# Redesigning a minibinder against SdhE

The target was FAD assembly factor SdhE from a Gammaproteobacteria bacterium.

Target sequence: MKNLNKQRMFWQSRRGMLELDLLLVPFVQEVFDDLTTDDQVLYQDLLDHEDQDIYAILMGSSHSEYEKYSAITSKILGHSKAQHLNTVLNTKK

Starting binder sequence: SDFRFEIFAIILLYIMTEYVELGPDSREEKKILFHKQVKRFSPNASDDEIEELADEAIDRFERVVKSGLNEEAVLEAIEKIMEKLEKLVEQ

Co-folded model of the target and the binder:
């Protein structure tokens, strides 16, 4: 069911590392369901890595094995930067 | 230069605006979090340089908040702090 998959994806996105949580949690909550199936699978594959590898991938690691993530990492960074900015502009007084 | 600074800009925004909404005397908490995150980003950075940058960041964001948060002011504050972080990292 979609709700169970969302719950599983949310738990897998919450890593307990501040850098990752700030990037992955807004993305999974707000964007994941609207991704193509291929991009959803790619995101799930990204989350199967260890925290330090996910961080390196998001940081733009040049390892050829990580090149496949470049489109999804761009979406994650773009959305989460915009979300945090919007949160600030909308919640300050 | 790449995603490293983009990620830190998000962290900076969180520390300076989102995290500290819970308390009026949050300066020490901001400095502790900022220091931790800069050390993660640049392990060899001096504690004195980090403290100076943290104080500048807090002062800049306090001024932006008091002036009635607008996108241009927020982005300018981020840009100024990231410029100094970049120089500190290049050492």
């Amino acid at each position: 069911m979609k709700n169970l998959n969302k719950q599983r994806m949310f738990w897998q996105s919450r890593r307990g590392m501040l850098e990752l949580d700030l990037l992955l949690v807004p993305f999974v909550q707000e964007v994941f369901d609207d991704l193509t199936t291929d991009d959803q699978v790619l995101y799930q594959d990204l989350l199967d890595h260890e925290d330090q590898d996910i961080y390196a991938i998001l940081m733009g690691s040049s390892h050829s094995e990580y090149e496949k993530y470049s489109a999804i990492t761009s979406k994650i960074l773009g959305h989460s930067k915009a979300q945090h900015l919007n949160t600030v502009l909308n919640t300050k007084k | 230069s790449d995603f490293r600074f983009e990620i830190f800009a998000i962290i900076l925004l969180y520390i300076m605006t989102e995290y500290v909404e819970l308390g009026p005397d949050s300066r020490e908490e901001k400095k502790i979090l900022f220091h931790k995150q800069v050390k993660r980003f640049s392990p060899n950075a001096s504690d004195d340089e980090i403290e100076e940058l943290a104080d500048e960041a807090i002062d800049r964001f306090e001024r932006v908040v008091k002036s009635g948060l607008n996108e241009e002011a927020v982005l300018e504050a981020i840009e100024k702090i990231m410029e100094k972080l970049e120089k500190l990292v290049e050492q």

Every structure and every effect on binding described here was computed, not measured.

## 1. I10Q and E18K

Checked in silico, I10Q with E18K looked like a downgrade from the starting design. In the binder's first helix, Ile10 had rested against target Lys81 and His84, and Glu18 had hydrogen-bonded to that histidine. The candidate could not be placed reliably, perhaps because a polar glutamine and a reversed charge disturbed the same patch.

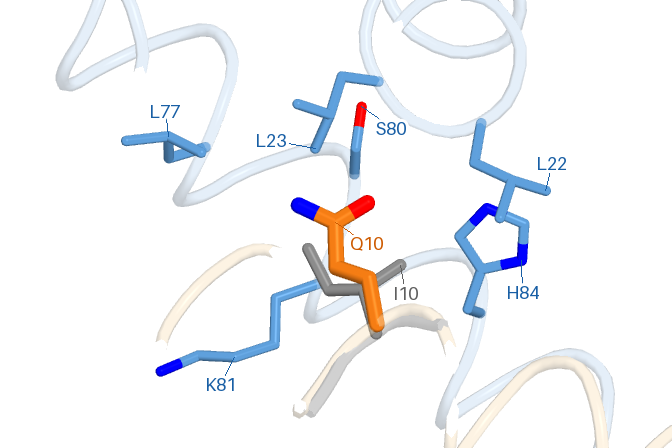
I10Q overlaid on the earlier pose, with the old side chain gray, the new one orange, and target residues, including Lys81 and His84, blue. The close-ups each come from a single predicted structure, whose polar contacts are dashed; the text counts only contacts that most of the models share.

## 2. I7W and R40Y

I7W plus R40Y: a worse predicted binder. Binder Ile7 had nestled among target Leu23, Leu58, Met59 and Leu77, while Arg40, in the binder's second helix, had formed a salt bridge with target Glu19. No dependable pose emerged. Tryptophan may have crowded the hydrophobic patch, and tyrosine lacked arginine's charge.

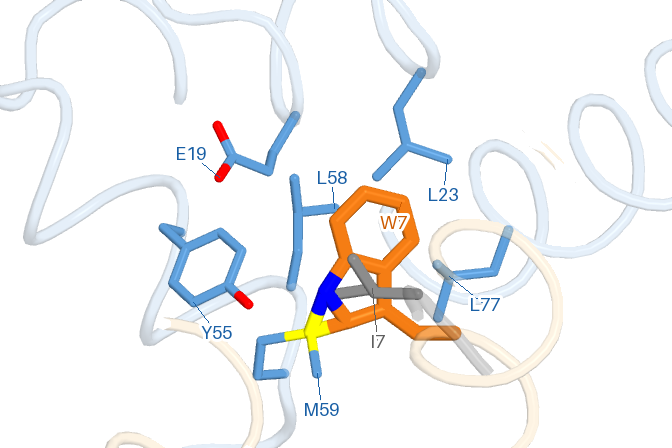
I7W among target Leu23, Leu58, Met59 and Leu77.

## 3. I11R and E21Y

The candidate carrying I11R and E21Y was a predicted regression from the incumbent. Binder Ile11 had touched target Glu19, whereas binder Glu21 had no consistent partner. Arginine near a glutamate might seem attractive, but the binding arrangement became uncertain, leaving no contacts to explain the loss.

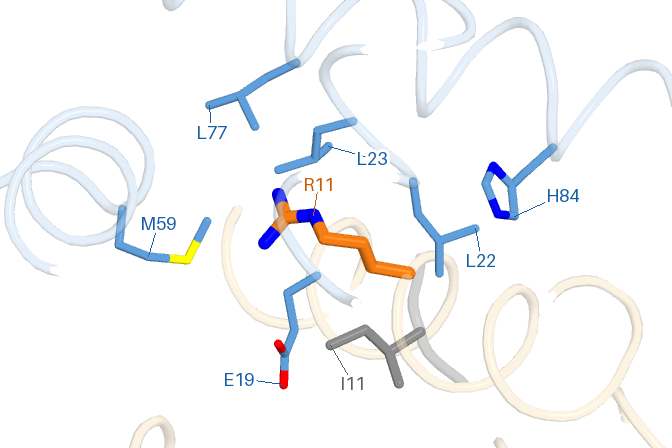
I11R near target Glu19, Leu22 and Leu23.

## 4. F3P and T17H

With F3P and T17H, the binder was predicted to hold the target far more tightly than the incumbent did. At the start of the first helix, Pro3 kept phenylalanine's contacts with target Met59 and Gly60 but gave up Leu77. Farther along, His17 traded threonine's contact with target Val88 for Thr87 and a hydrogen bond to Thr91.

Binder Met16 and Val74 picked up target Val88, and binder Val20 reached target Thr91. Meanwhile, binder Ile11 left target Glu19, binder Leu69 left Val88, and binder Glu18 lost its hydrogen bond. Proline is often comfortable in a helix's first turn, and histidine's reach may have secured the end of the target helix, but neither was tested alone. Both were carried forward.

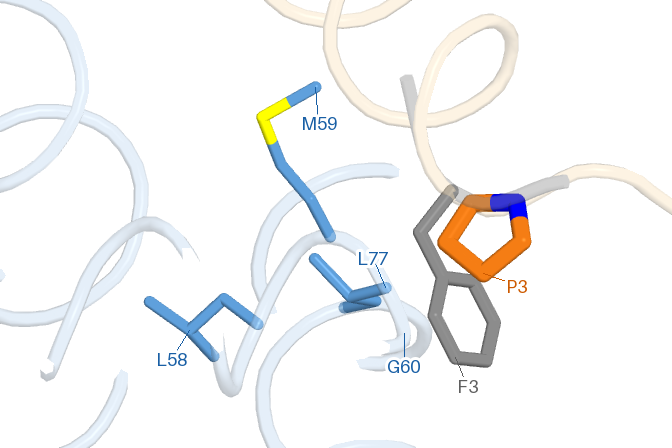
F3P beside target Met59, Gly60 and Leu77.

## 5. L33R and E71M

L33R with E71M looked like a large downgrade in silico. Binder Arg33 still met target Leu18, but brought a charge to a formerly hydrophobic pairing. In the fourth helix, Met71 retained target Leu89 and lost Leu85. Either change could have been costly.

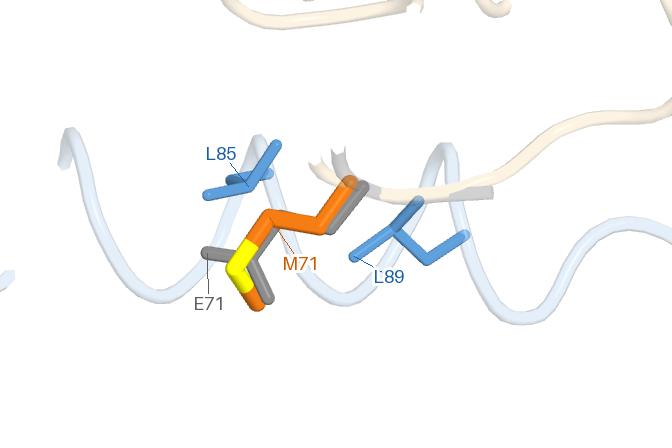
E71M beside target Leu85 and Leu89.

## 6. R4M and I10A

R4M plus I10A: a far worse binder, as modelled. Binder Met4 preserved the contact with target Met59. The incumbent's Ile10 had fitted among target Leu23, Leu77, Ser80, Lys81 and His84, but alanine only grazed that site, probably leaving it underfilled. Binder Val74 also lost target Leu89.

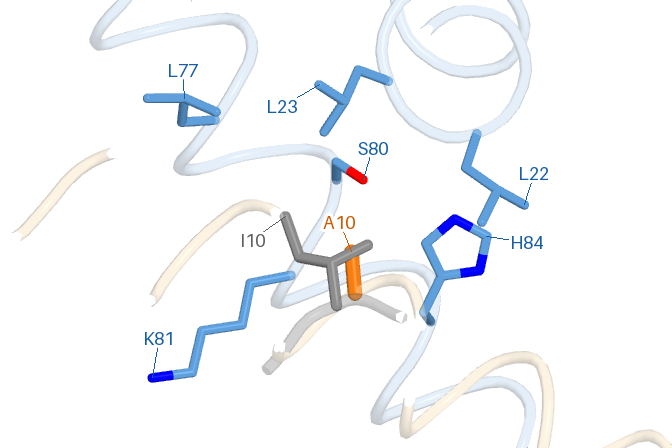
I10A facing target Leu23, Leu77, Ser80 and His84.

## 7. E6R and H17R

For E6R with H17R, the prediction was a steep regression. Binder Glu6 had made a salt bridge with target Lys81, and binder His17 a hydrogen bond with target Thr91. The candidate had no trustworthy pose, plausibly because Arg6 repelled the lysine or Arg17 fitted histidine's place poorly.

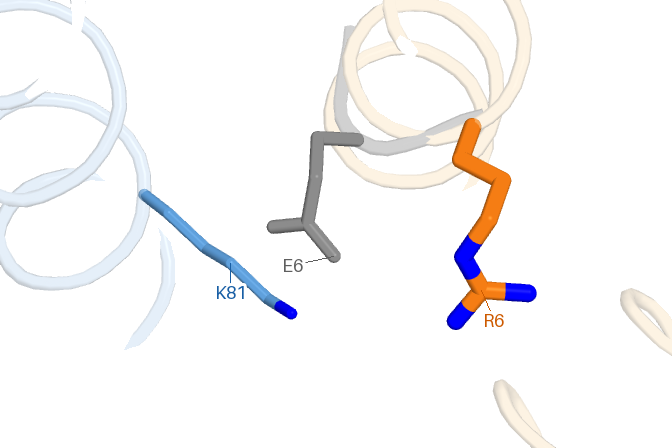
E6R overlaid on the earlier pose beside target Lys81.

## 8. I10M and L69V

I10M and L69V gave a binder expected to be much looser than the incumbent. Binder Met10 gained target Leu22 but lost Leu77 and Ser80, suggesting that a flexible chain was a poor substitute for branched isoleucine. Binder loop residue 69 switched from target Thr91 to Leu89. Elsewhere, binder Pro3 gained target Leu77 and binder Ile7 lost target Tyr55.

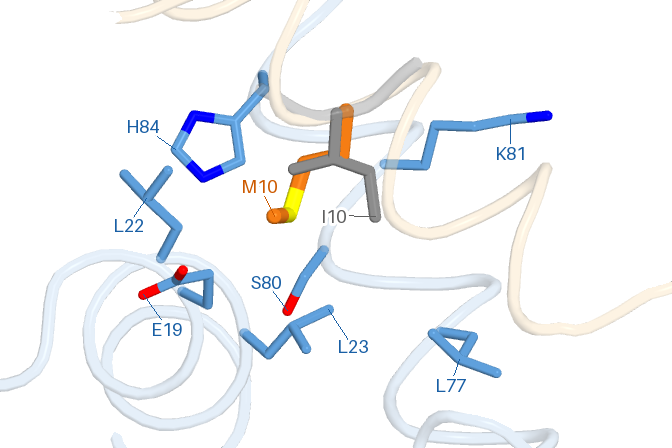
I10M among target Leu22, Leu23, Leu77 and His84.

## 9. I10L and M16I

Checked computationally, I10L with M16I looked like a major downgrade. Binder Leu10 reached target Leu22 at the expense of Leu77 and Lys81. Binder Ile16 kept target Val88, but binder Val74 lost both Val88 and Leu89. Leucine matches isoleucine in size, so branching may have mattered, at either replaced position.

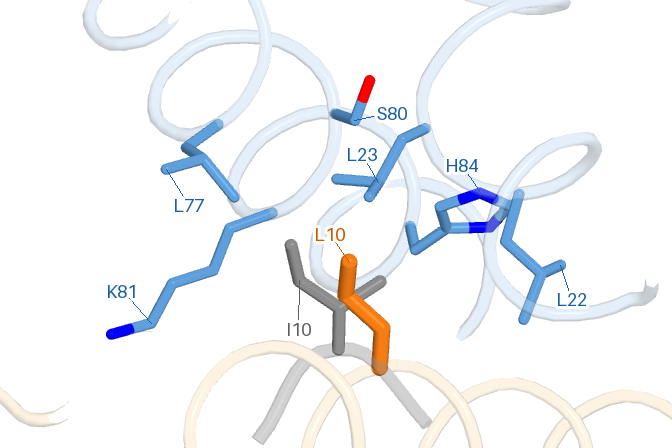
I10L among target Leu22, Leu77, Lys81 and His84.

## 10. P3I and V65L

P3I plus V65L: much poorer predicted binding. Binder Ile3 kept target Met59 and exchanged Gly60 for Leu77, resembling the original phenylalanine in reaching that leucine. In the third helix, Leu65 lost valine's faint contact with target Lys92. Binder Arg40 gained packing against target Met17 and Glu19, while binder Ile7 lost target Tyr55. These mixed shifts did not readily explain so large a drop.

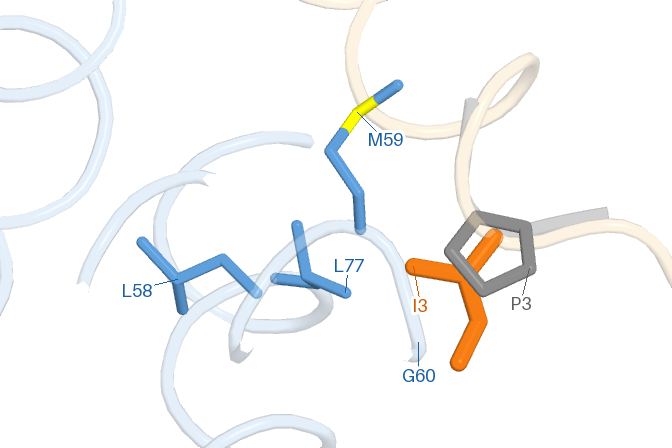
P3I beside target Met59, Gly60 and Leu77.

## 11. E6K and L69R

The candidate with E6K and L69R was computed to fall far behind the incumbent, and had no reliable pose. Binder Leu69 had leaned on target Thr91, a contact arginine may have disrupted. As in candidate 7, binder position 6 turned positive beside target Lys81, again suggesting repulsion.

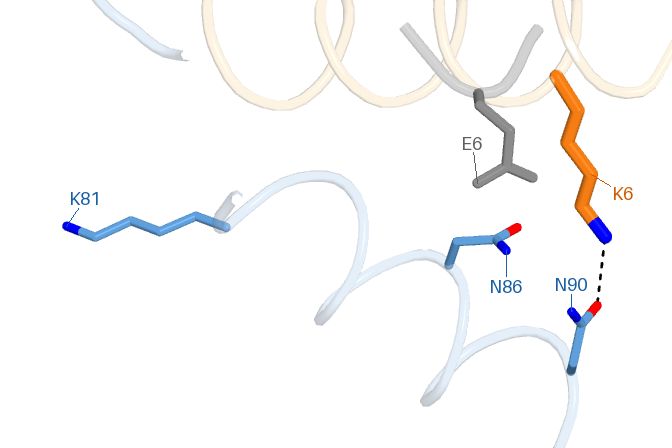
E6K with target Lys81, Asn86 and Asn90.

## 12. E6M and I11V

With E6M and I11V, predicted binding was looser than the incumbent's. Binder Met6 lay against target Leu77 instead of pairing with Lys81. Binder Val11, like isoleucine, only brushed target Glu19 and Leu22, and binder Arg40 gained target Met17. The missing salt bridge seemed the likelier cause.

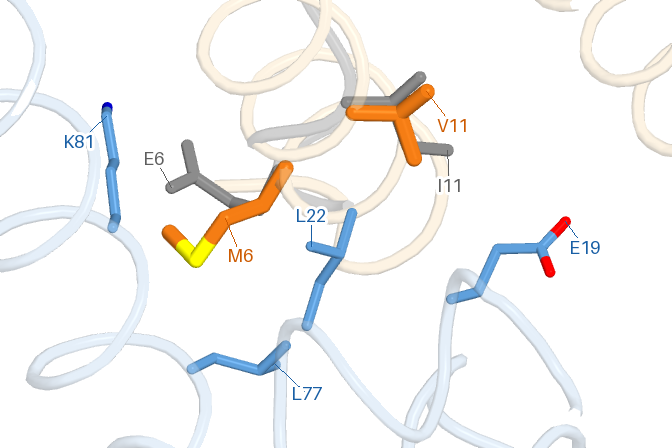
E6M and I11V with target Glu19, Leu22, Leu77 and Lys81.

## 13. L33M and E71K

In silico, L33M with E71K looked like a wash, so the incumbent stayed. Binder Met33 merely skimmed target Leu18, and binder Met16 lost target Val88. Binder Lys71 kept target Leu85 and Leu89 despite the charge reversal, suggesting that those contacts relied on the side chain's hydrocarbon stem.

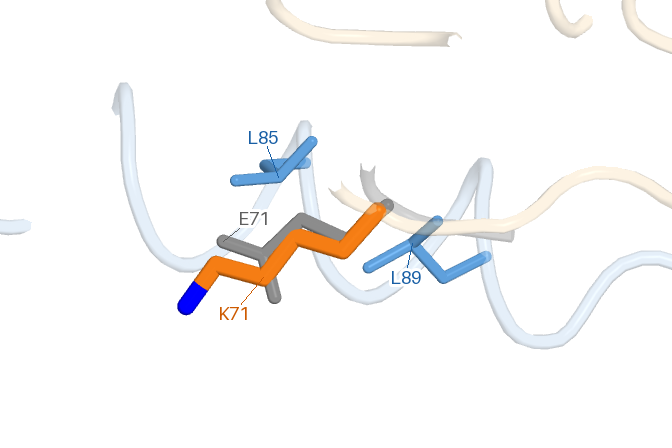
E71K beside target Leu85 and Leu89.

## 14. R4K and L85F

R4K plus L85F: a better predicted binder, and both replacements were kept. Binder Lys4 preserved arginine's charge and its contact with target Met59. The binder's own residue 85, in the fourth helix, had no lasting target contact before or after. The contacts did not explain the gain.

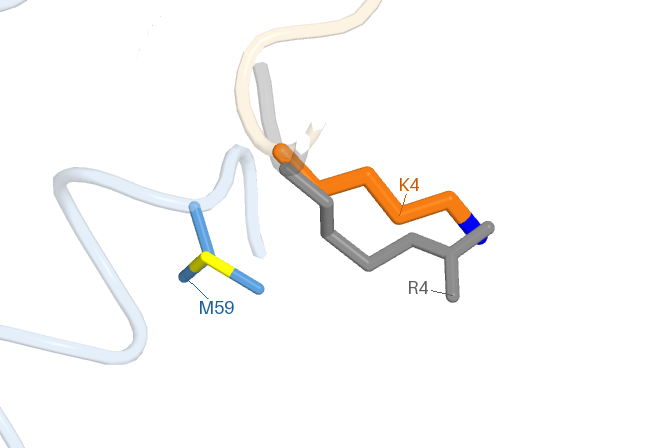
R4K beside target Met59.

## 15. E6M and I10L

E6M with I10L was a severe predicted regression from the new incumbent, with no convincing pose. Binder Glu6 and Ile10 had both engaged target Lys81. Each replacement had lost that contact in an earlier candidate, so together they may have left the lysine without a partner.

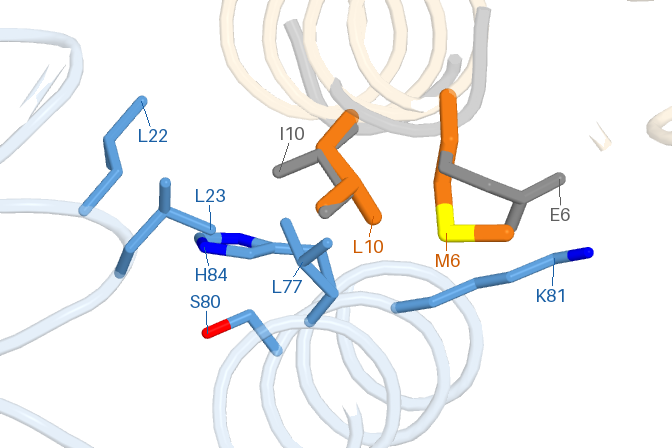
I10L and E6M near target Leu23, Leu77, Lys81 and His84.

## 16. Q37L and G68Q

Q37L and G68Q yielded a binder modelled as far looser than the incumbent. In the second helix, Leu37 still touched target Glu19 but could not donate glutamine's hydrogen bond, probably leaving the carboxylate less well satisfied. Binder loop residue 68 still had no regular partner. Binder Ile11 gained Glu19, but binder Met16 lost target Val88 and binder His17 lost target Thr91.

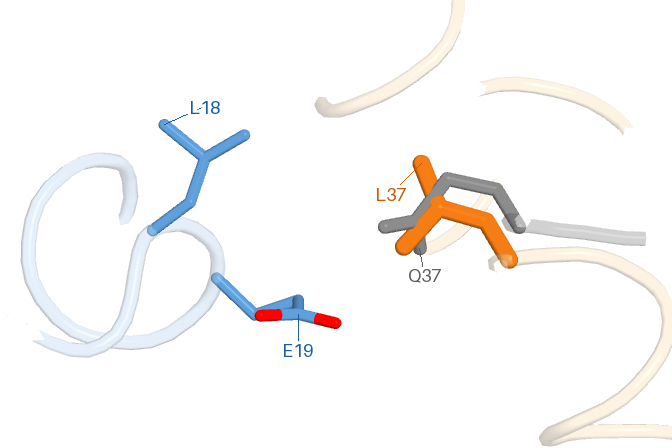
Q37L beside target Leu18 and Glu19.

## The resulting design

Candidate 14 was the best overall, carrying F3P, R4K, T17H and L85F. It had a confidently modelled interface and was predicted to bind far better than the start.

Final sequence: SDPKFEIFAIILLYIMHEYVELGPDSREEKKILFHKQVKRFSPNASDDEIEELADEAIDRFERVVKSGLNEEAVLEAIEKIMEKFEKLVEQ

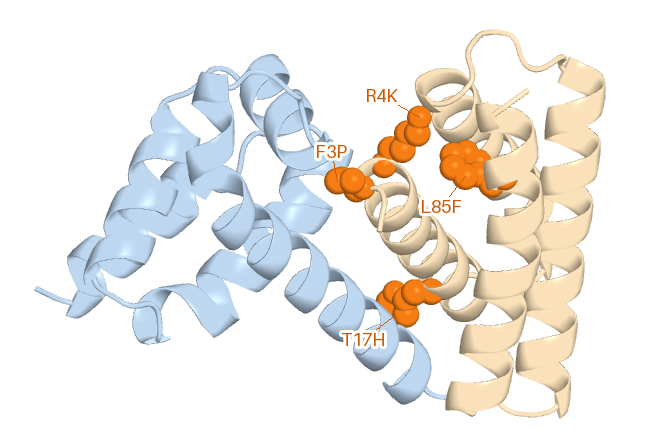
The final complex, with the target pale blue, the binder pale orange and the replaced side chains as orange spheres.

## What SdhE wants from a binder

Replacements always came in pairs, so preferences at single positions remain inferences. The predictions favored a hydrophobic face on the binder's first helix: Ile7 and Ile10 around target Leu23 and Leu77, Tyr14 against target Leu18 and Leu22, and Leu13 and Met16 against target Val88. Compact Pro3 and long-stemmed Lys4 covered target Met59.

Around that core, they favored matched polar partners: binder Glu6 for target Lys81, binder His17 for target Thr91, and binder Gln37 and Arg40 for target Glu19. On the binder, the predictions argued against losing the acid at position 6, adding bulk at 7, replacing Ile10 even conservatively, putting arginine at 33, or removing the hydrogen-bonding partners of target Glu19 and Thr91.